Scientist: The target is protocatechuate 4,5-dioxygenase subunit alpha from an unclassified Hydrogenophaga: MELADRGFWINRFCMGLMDEANRQAFKRDEAGYLGRFPLSSEQTQAILARDYNRCIAMGGNIYFLVKLGATDGVTVQAMCADMAGMPVEDYRDAMLAGGRFNPAREA

The starting design is a 71-residue minibinder: SLLEEIKEIFDSEDDELEALWEAMDFIFDHLPVDEDDVQELAEKFSNSASNMKEIAKNAMKFVEALYEAAQ

Computed backbone of the complex, before any changes:
């Protein structure tokens, strides 16, 4: 199988979370909801653990994985800081240089 | 002008990846996109980046490519 195909179902799962009803169904029974997708045991475990780096290593795409973080109510900054292995403050400074971190509405 | 609305989402959000999430919801509600094309384009724009900063910068380019693919 090609590497792109390994993550297809991770990404399909994440795309489904754009629908509020699917987000609610996932929250009610995460393992049961994931069982509807032909995910490997390792992919399922990575999603349940929110191990985004392993999801990506298995073909998950960050553009879709942010929907899983959003479903949890986690900020994208906190999610990405965890993935980068740094405190969220350091991550925020690196990503928002030039005023994006600025709490003023002018940034 | 759907493209203008997409650009306004990116202008109104502090974080490009949060803007991406909202913009994708908007696109999927209004445009006929092929899910295989969506994944292919997402891979193109995320994999060409060497770090999270570049991934975030490419988010709008990814969304623009989706809009063009749906034309």
């Amino acid at each position: 199988m090609e590497l792109a195909d390994r993550g297809f179902w991770i990404n399909r799962f994440c795309m489904g979370l754009m629908d509020e009803a699917n987000r609610q169904a996932f929250k009610r029974d995460e393992a049961g909801y994931l069982g509807r997708f032909p995910l490997s045991s390792e992919q399922t475990q990575a999603i349940l653990a929110r191990d985004y780096n392993r999801c990506i290593a298995m073909g998950g795409n960050i553009y879709f994985l942010v929907k899983l973080g959003a479903t949890d109510g986690v900020t994208v900054q906190a999610m990405c800081a965890d993935m980068a292995g740094m405190p969220v403050e350091d991550y925020r400074d690196a990503m928002l240089a030039g005023g994006r971190f600025n709490p003023a509405r002018e940034a | 002008s759907l493209l203008e609305e997409i650009k306004e989402i990116f202008d109104s959000e502090d974080d490009e990846l949060e803007a991406l999430w909202e913009a994708m919801d908007f696109i999927f509600d209004h445009l006929p996109v092929d899910e295989d094309d969506v994944q292919e384009l997402a891979e193109k724009f995320s994999n060409s980046a060497s770090n999270m900063k570049e991934i975030a910068k490419n988010a709008m380019k990814f969304v623009e490519a989706l809009y063009e693919a749906a034309q």

How does it sit?

Colleague: All the structures and outcomes here come from prediction, not measurement. The binder's second, third and fourth helices surround target Tyr63 and Phe64 with hydrophobic side chains, including Leu17, Met24, Val38 and Phe62. Binder Gln39 hydrogen-bonds to target Asn11 and the Phe8 backbone, while binder Glu35 forms a salt bridge with target Arg12. Each mutant is compared with the baseline, the best binder so far.

Scientist: Does Val38Ile, in helix 3, disrupt association with the target?

Colleague: Yes, predicted association is severely disrupted. Valine rests against target Phe64, and the mutant has no reliable pose. Perhaps the extra carbon doesn't fit.

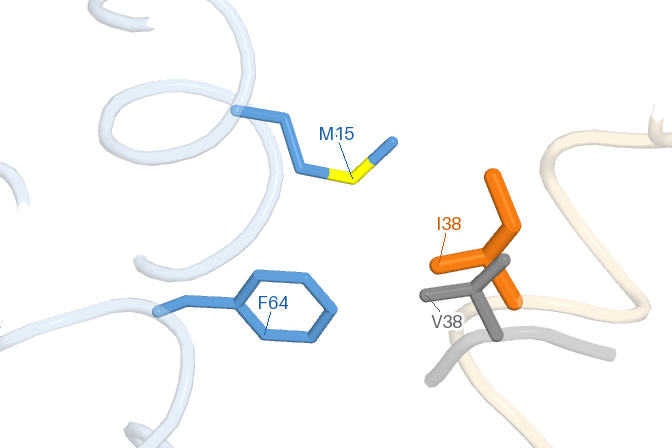
Val38Ile beside target Met15 and Phe64, with the old side chain gray, the new one orange and target residues blue. The close-ups each come from a single predicted structure, whose polar contacts are dashed; some don't hold up in repeat predictions, and the text doesn't count them.

Scientist: How do Glu16Leu and Glu43His affect recognition?

Colleague: Predicted recognition suffers badly. Binder Glu16 has no steady contact, and Glu43 only grazes target Ala4 and Asn61, so the contacts don't explain why this mutant can't be placed reliably.

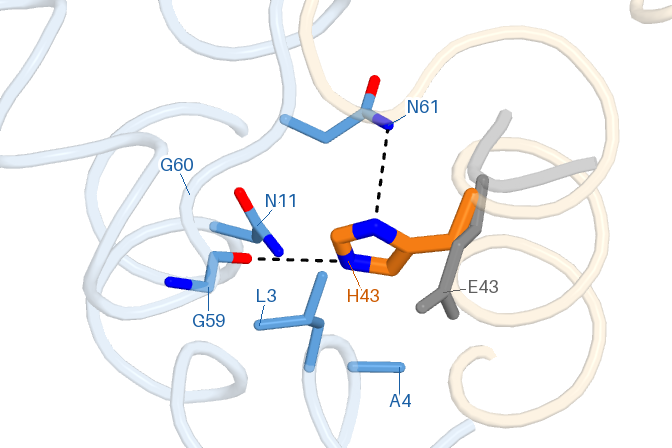
Glu43His near target Ala4, Asn11 and Asn61.

Scientist: Would Trp21Glu with Glu43Tyr hurt the binder's grip?

Colleague: No, it is expected to improve it. On helix 2, Glu21 keeps tryptophan's contacts with target Lys67 and Ala70, adds Val66, and pairs its negative charge with the lysine. On helix 3, Tyr43 reaches target Leu3 and Asn61 and hydrogen-bonds to Asn11 and the Gly59 backbone. Either swap could be responsible, and both enter the baseline.

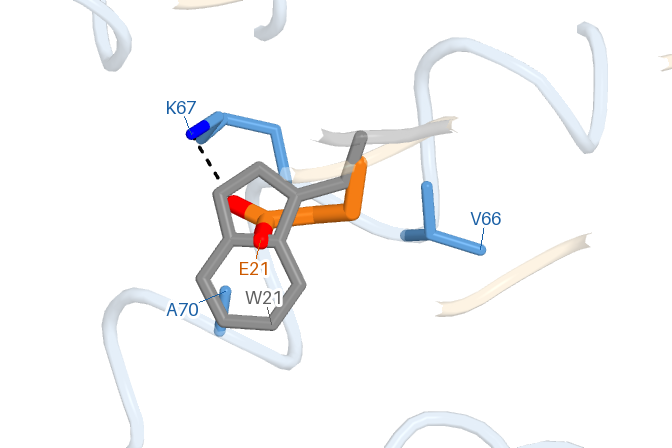
Trp21Glu with target Val66, Lys67 and Ala70.

Scientist: Do Glu18Gln and Asp36Glu disrupt association?

Colleague: No, modelled association is essentially unaffected, and the baseline stays. Glutamine keeps glutamate's packing and backbone hydrogen bond with target Val76, a bond that needs no charge. Either acid at binder position 36 just brushes target Phe8.

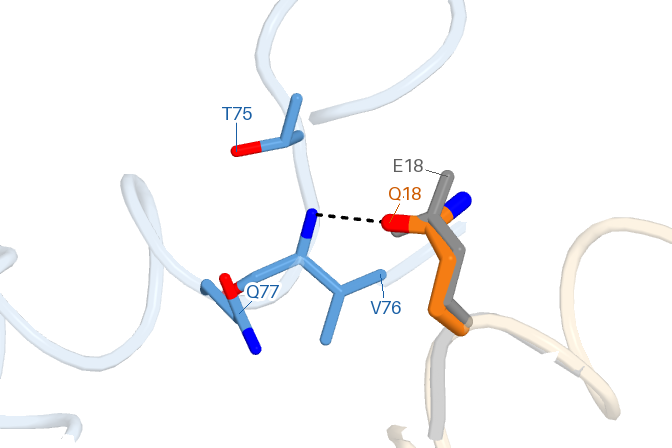
Glu18Gln beside target Thr75, Val76 and Gln77.

Scientist: Could you help me understand how Phe28Glu and Gln39Leu affect recognition?

Colleague: It suffers greatly in the prediction, with no dependable pose. Glutamate puts a charge where the binder's ring lay against target Met15 and Met18, and leucine can't reproduce glutamine's side-chain hydrogen bonds. Both are plausible causes.

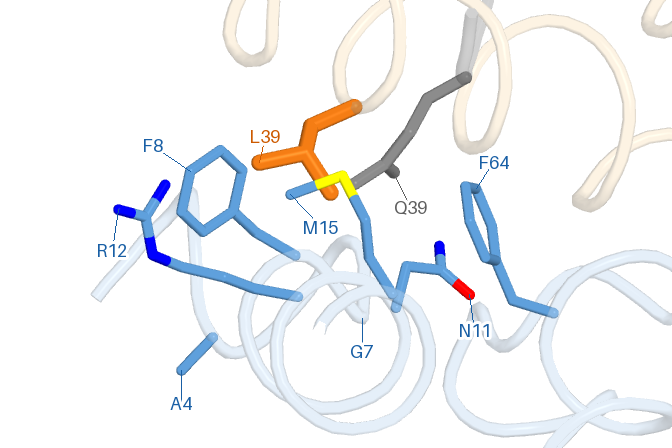
Gln39Leu among target Phe8, Asn11, Met15 and Phe64.

Scientist: Would Asp36His with Ala42Trp hurt the grip?

Colleague: Yes, predicted binding weakens sharply. Binder Ala42 sits against target Phe64, whereas tryptophan meets target Gly59 through Ile62 in a different pose, possibly because of its bulk. Binder position 36 also loses its faint contact with target Phe8.

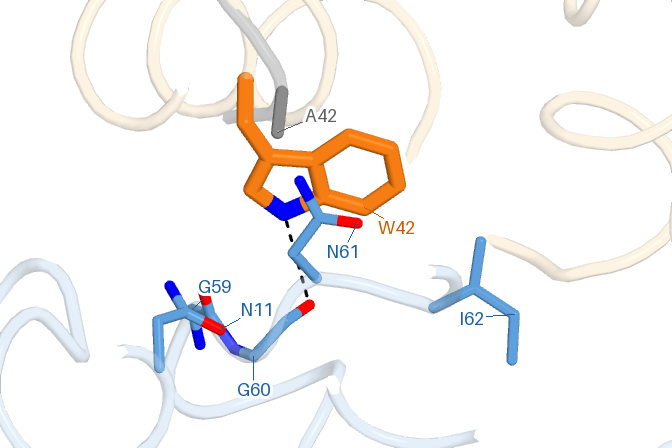
Ala42Trp near target Gly59 through Ile62, with the old binder laid onto the new pose.

Scientist: Does Ser46Thr, in helix 3, disrupt association?

Colleague: No, predicted association is promoted, and Thr46 joins the baseline. Oddly, serine hydrogen-bonds to target Asn61 and touches Tyr63, while threonine has no steady contact here. The benefit may be indirect: binder Asp36 gains packing with target Phe8 and a salt bridge to Arg12, and binder Asn47 hydrogen-bonds to the target's Gly60 backbone.

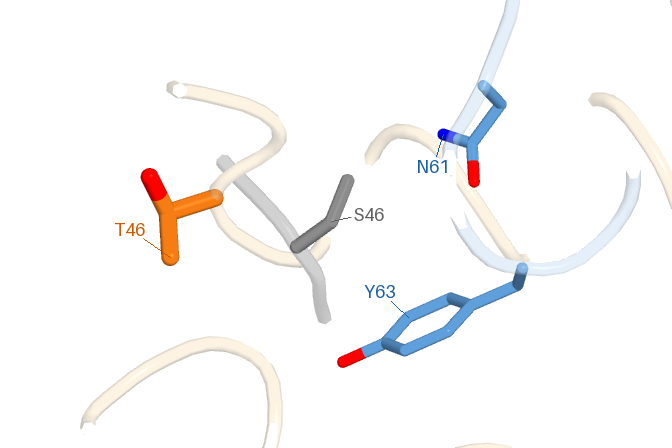
Ser46Thr beside target Asn61 and Tyr63.

Scientist: What does Ala42Met do to recognition?

Colleague: Modelled recognition suffers. Methionine keeps target Phe64 and adds Tyr63 and Asn61, but binder Phe28 loses target Met15, and binder Asn47 loses target Gly60 and Asn61. The longer side chain may displace its neighbours.

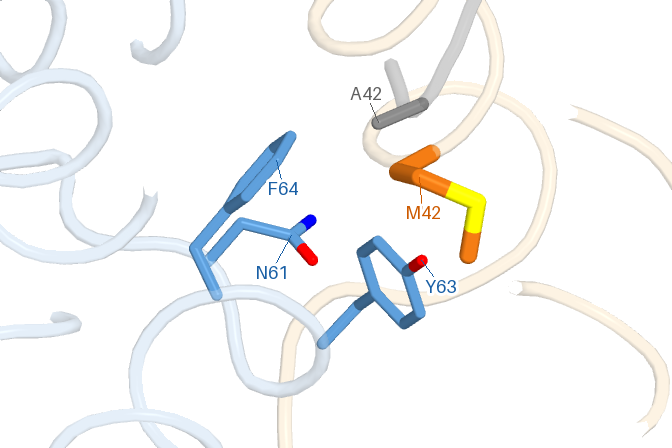
Ala42Met with target Asn61, Tyr63 and Phe64.

Scientist: Would Phe28Val with Ala59Tyr hurt the grip?

Colleague: Yes, expected binding is far weaker, and no convincing pose emerges. Valine offers less surface to target Met15 and Met18, while tyrosine may crowd helix 4, where alanine only skims target Tyr63. Their effects can't be separated.

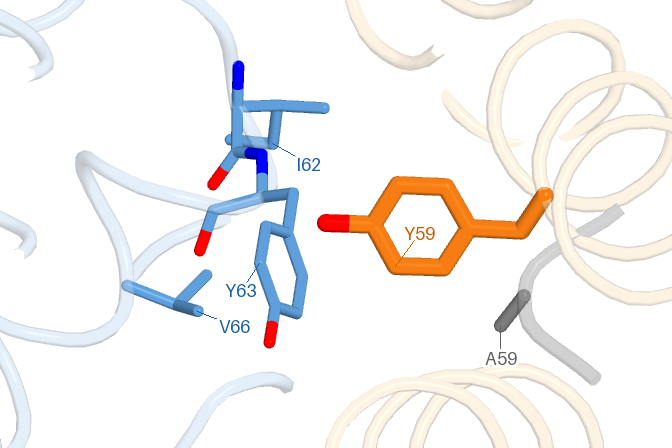
Ala59Tyr near target Ile62, Tyr63 and Val66.

Scientist: Does Glu18Val disrupt association?

Colleague: Yes, computed association is disrupted. Valine touches target Val76 and Gln77 but loses the backbone hydrogen bond that glutamate and glutamine both make, suggesting that bond matters. Binder Leu17, Met52 and Lys53 also lose contacts.

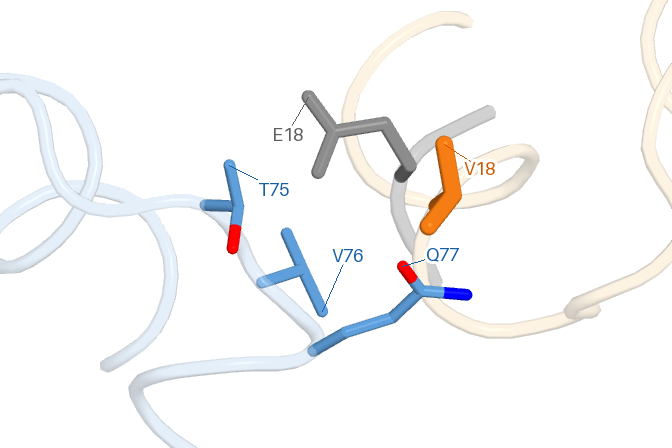
Glu18Val beside target Thr75, Val76 and Gln77.

Scientist: I wonder how Leu17Trp and Tyr43Asp affect recognition.

Colleague: Predicted recognition suffers heavily. Tryptophan keeps leucine's contacts with target Tyr63 and Val76 and adds Ile62 and Val66, but binder Glu21 loses packing. The short aspartate gives up tyrosine's hydrogen bonds and scarcely reaches target Asn61. Either change could be costly.

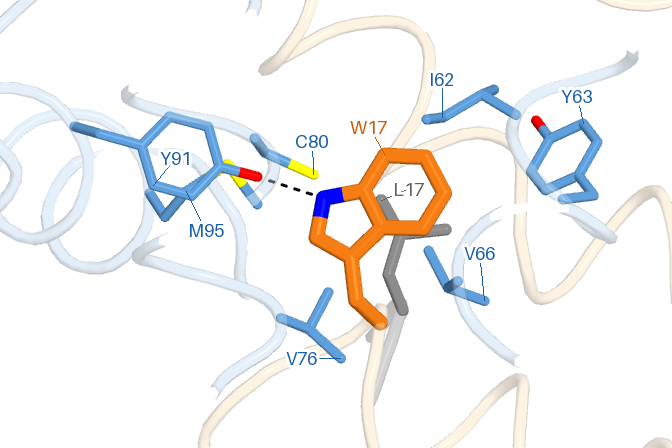
Leu17Trp among target Ile62, Tyr63, Val66 and Val76.

Scientist: Would Leu17Arg with Gln39Leu loosen the grip?

Colleague: Yes, drastically in the prediction, leaving no trustworthy pose. Arginine brings charge to the hydrophobic patch at target Tyr63 and Val76, while leucine removes the amide that bonds to target Phe8 and Asn11. Both look chemically mismatched.

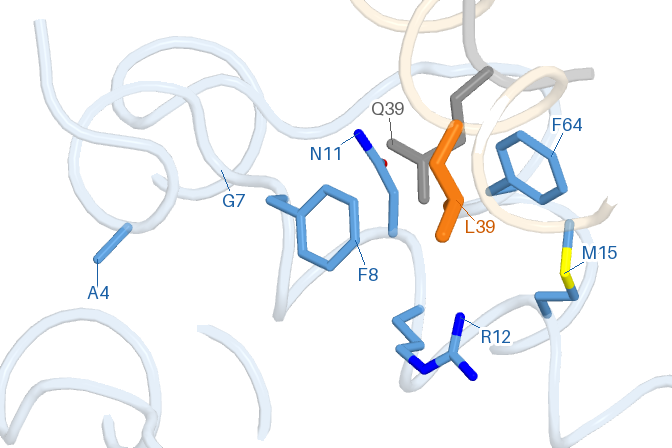
Gln39Leu with target Phe8, Asn11 and Phe64.

Scientist: Do Tyr43Arg and Ser50Asp disrupt association?

Colleague: No, predicted association is about the same, so neither is kept. Arginine loses tyrosine's hydrogen bonds and only brushes target Asp5 and Phe8. Binder loop position 50 trades a glancing contact with target Asn102 for one with Phe101. Binder Phe45 gains packing against target Tyr63, which might compensate.

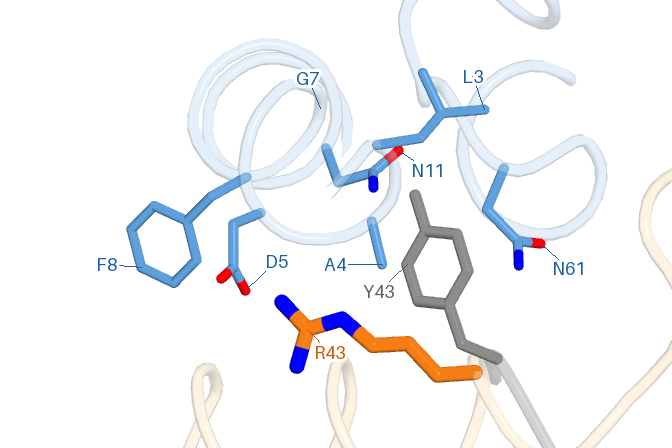
Tyr43Arg near target Asp5, Phe8 and Asn11.

Scientist: How does Glu21Phe affect recognition?

Colleague: Modelled recognition suffers severely, and the pose becomes uncertain. Glutamate lies against target Val66 and Ala70 and forms a salt bridge with Lys67. Phenylalanine, like the original tryptophan, can't make that bridge, so charge probably matters here.

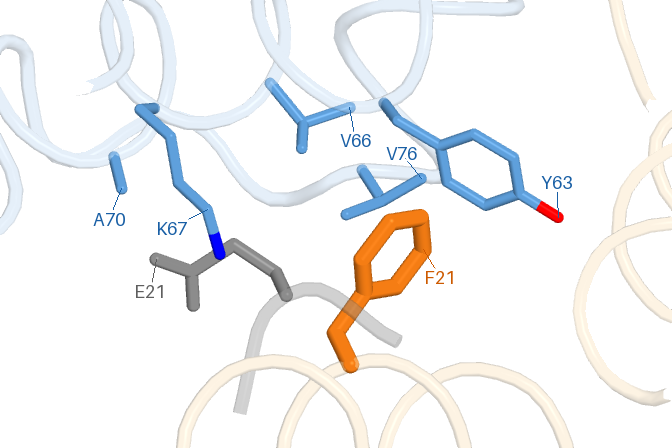
Glu21Phe with target Val66, Lys67 and Ala70.

Scientist: Would Phe62Trp, in helix 4, hurt the grip?

Colleague: Yes, predicted binding weakens greatly. Phenylalanine touches both target Tyr63 and Phe64, while tryptophan keeps only Tyr63. Despite new hydrogen bonds elsewhere, binder Asp36 loses target Phe8 and Arg12, and binder Val38 loses target Met15. The larger ring seems to disturb the fit.

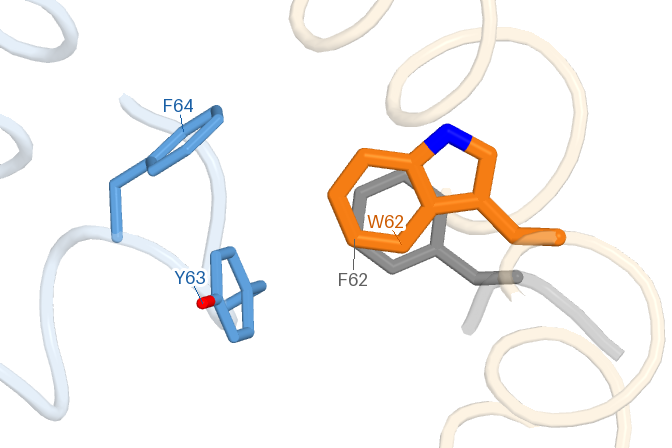
Phe62Trp beside target Tyr63 and Phe64.

Scientist: Does Ala56Val, on the same helix, disrupt association?

Colleague: No, computed association hardly changes, and alanine stays. Valine turns a marginal contact with target Met95 into packing, and binder Leu17 and Glu21 gain contacts, but binder Met24 loses target Met18. These may cancel out.

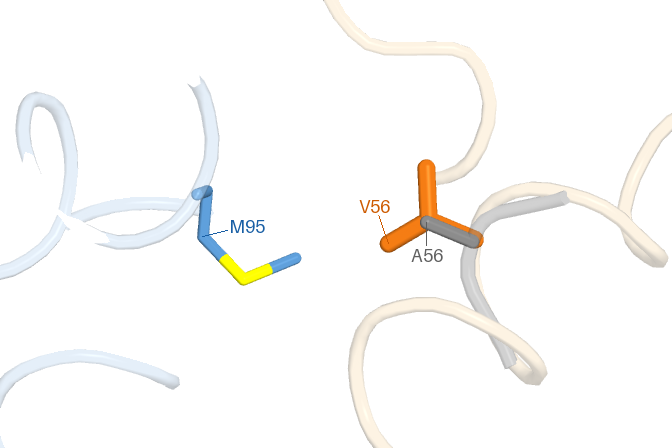
Ala56Val beside target Met95.

Scientist: What is the effect of Leu17Arg with Lys53Ala on recognition?

Colleague: It is predicted to suffer badly, with no reliable placement. Arginine again replaces a hydrophobic contact. Alanine removes a lysine that lies along target Met95 and Phe101 and hydrogen-bonds to the backbone at Ala94, Ala97 and Gly99. Neither swap can be blamed alone.

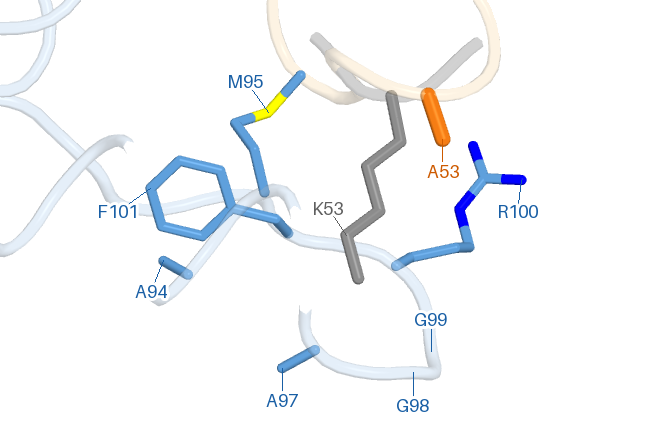
Lys53Ala near target Ala94, Met95, Ala97 and Gly99, with the mutant laid onto the earlier design's pose.

Scientist: Would Val38Ala with Ile55Lys hurt the grip?

Colleague: No, predicted binding improves, and both enter the baseline. Alanine only grazes target Met15 and Phe64, where valine packed. Lysine, on helix 4, loses isoleucine's packing with target Ile62 and Tyr63, though its backbone still bonds to Tyr63. Binder Ala42 and Phe45 now meet target Tyr63, and binder Thr46 hydrogen-bonds to target Asn61, while binder Met24 and Asn47 lose contacts. Helix 3 may be settling more favorably.

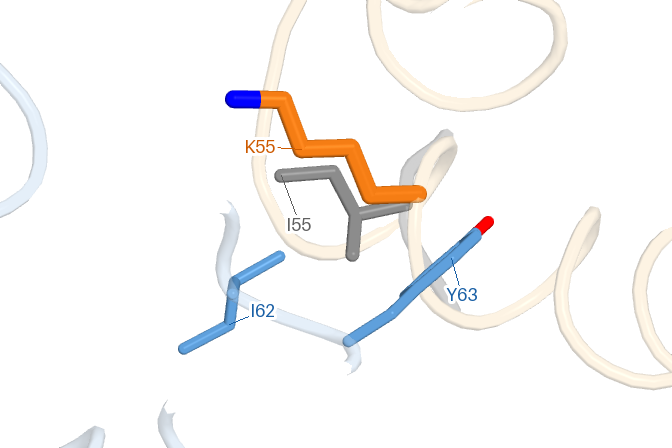
Ile55Lys beside target Ile62 and Tyr63.

Scientist: Does Tyr43Gln disrupt association?

Colleague: Yes, modelled association is disrupted. Glutamine keeps only target Ala4, losing Leu3, Asn61 and the hydrogen bonds to Asn11 and Gly59. Binder Gln39 also loses its bond to target Asn11. Binder Met24 regains target Met18, apparently too little to compensate.

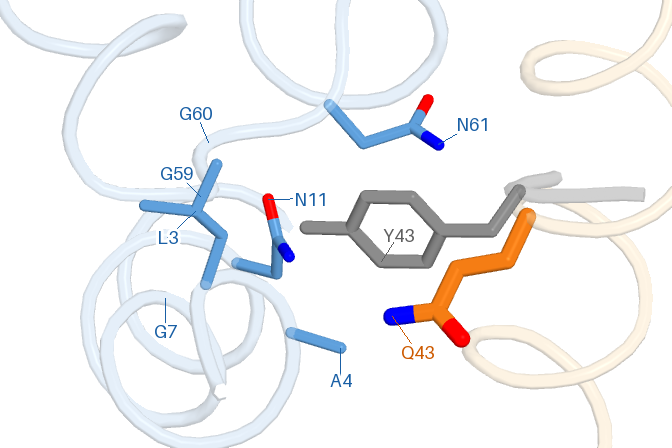
Tyr43Gln among target Leu3, Ala4, Asn11, Gly59 and Asn61.

Scientist: Which design comes out best?

Colleague: The one carrying Trp21Glu, Val38Ala, Glu43Tyr, Ser46Thr and Ile55Lys. It is predicted to bind far better than the start, with a confidently modelled interface: SLLEEIKEIFDSEDDELEALEEAMDFIFDHLPVDEDDAQELAYKFTNSASNMKEKAKNAMKFVEALYEAAQ

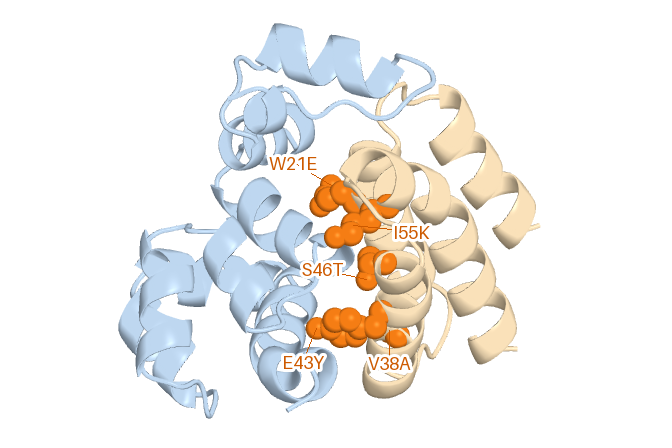
The final complex, with the target pale blue, the binder pale orange and side chains that differ from the start as orange spheres.

Scientist: So what does this target want from a binder?

Colleague: The predictions favor a close hydrophobic fit around target Tyr63 and Phe64, supplied by binder Leu17, Leu20, Met24, Ala42, Phe45 and Phe62, with binder Phe28 covering target Met18. Small side chains suit binder positions 38 and 42, and threonine is preferred to serine at 46.

Around that core, they favor polar partners. Binder Glu21 and Asp25 pair with target Lys67, and binder Glu35 and Asp36 with target Arg12. Binder Glu18, Gln39, Tyr43 and Lys53 hydrogen-bond to the target's backbone, although glutamine at 18 and arginine at 43 are each tolerated alongside another swap.

Single swaps argue against extra bulk at binder positions 38, 42 and 62, phenylalanine at 21, valine at 18 and glutamine at 43. The predictions also discourage arginine at 17, leucine at 39 and replacing Phe28, though less certainly, since those changes only appear in paired swaps.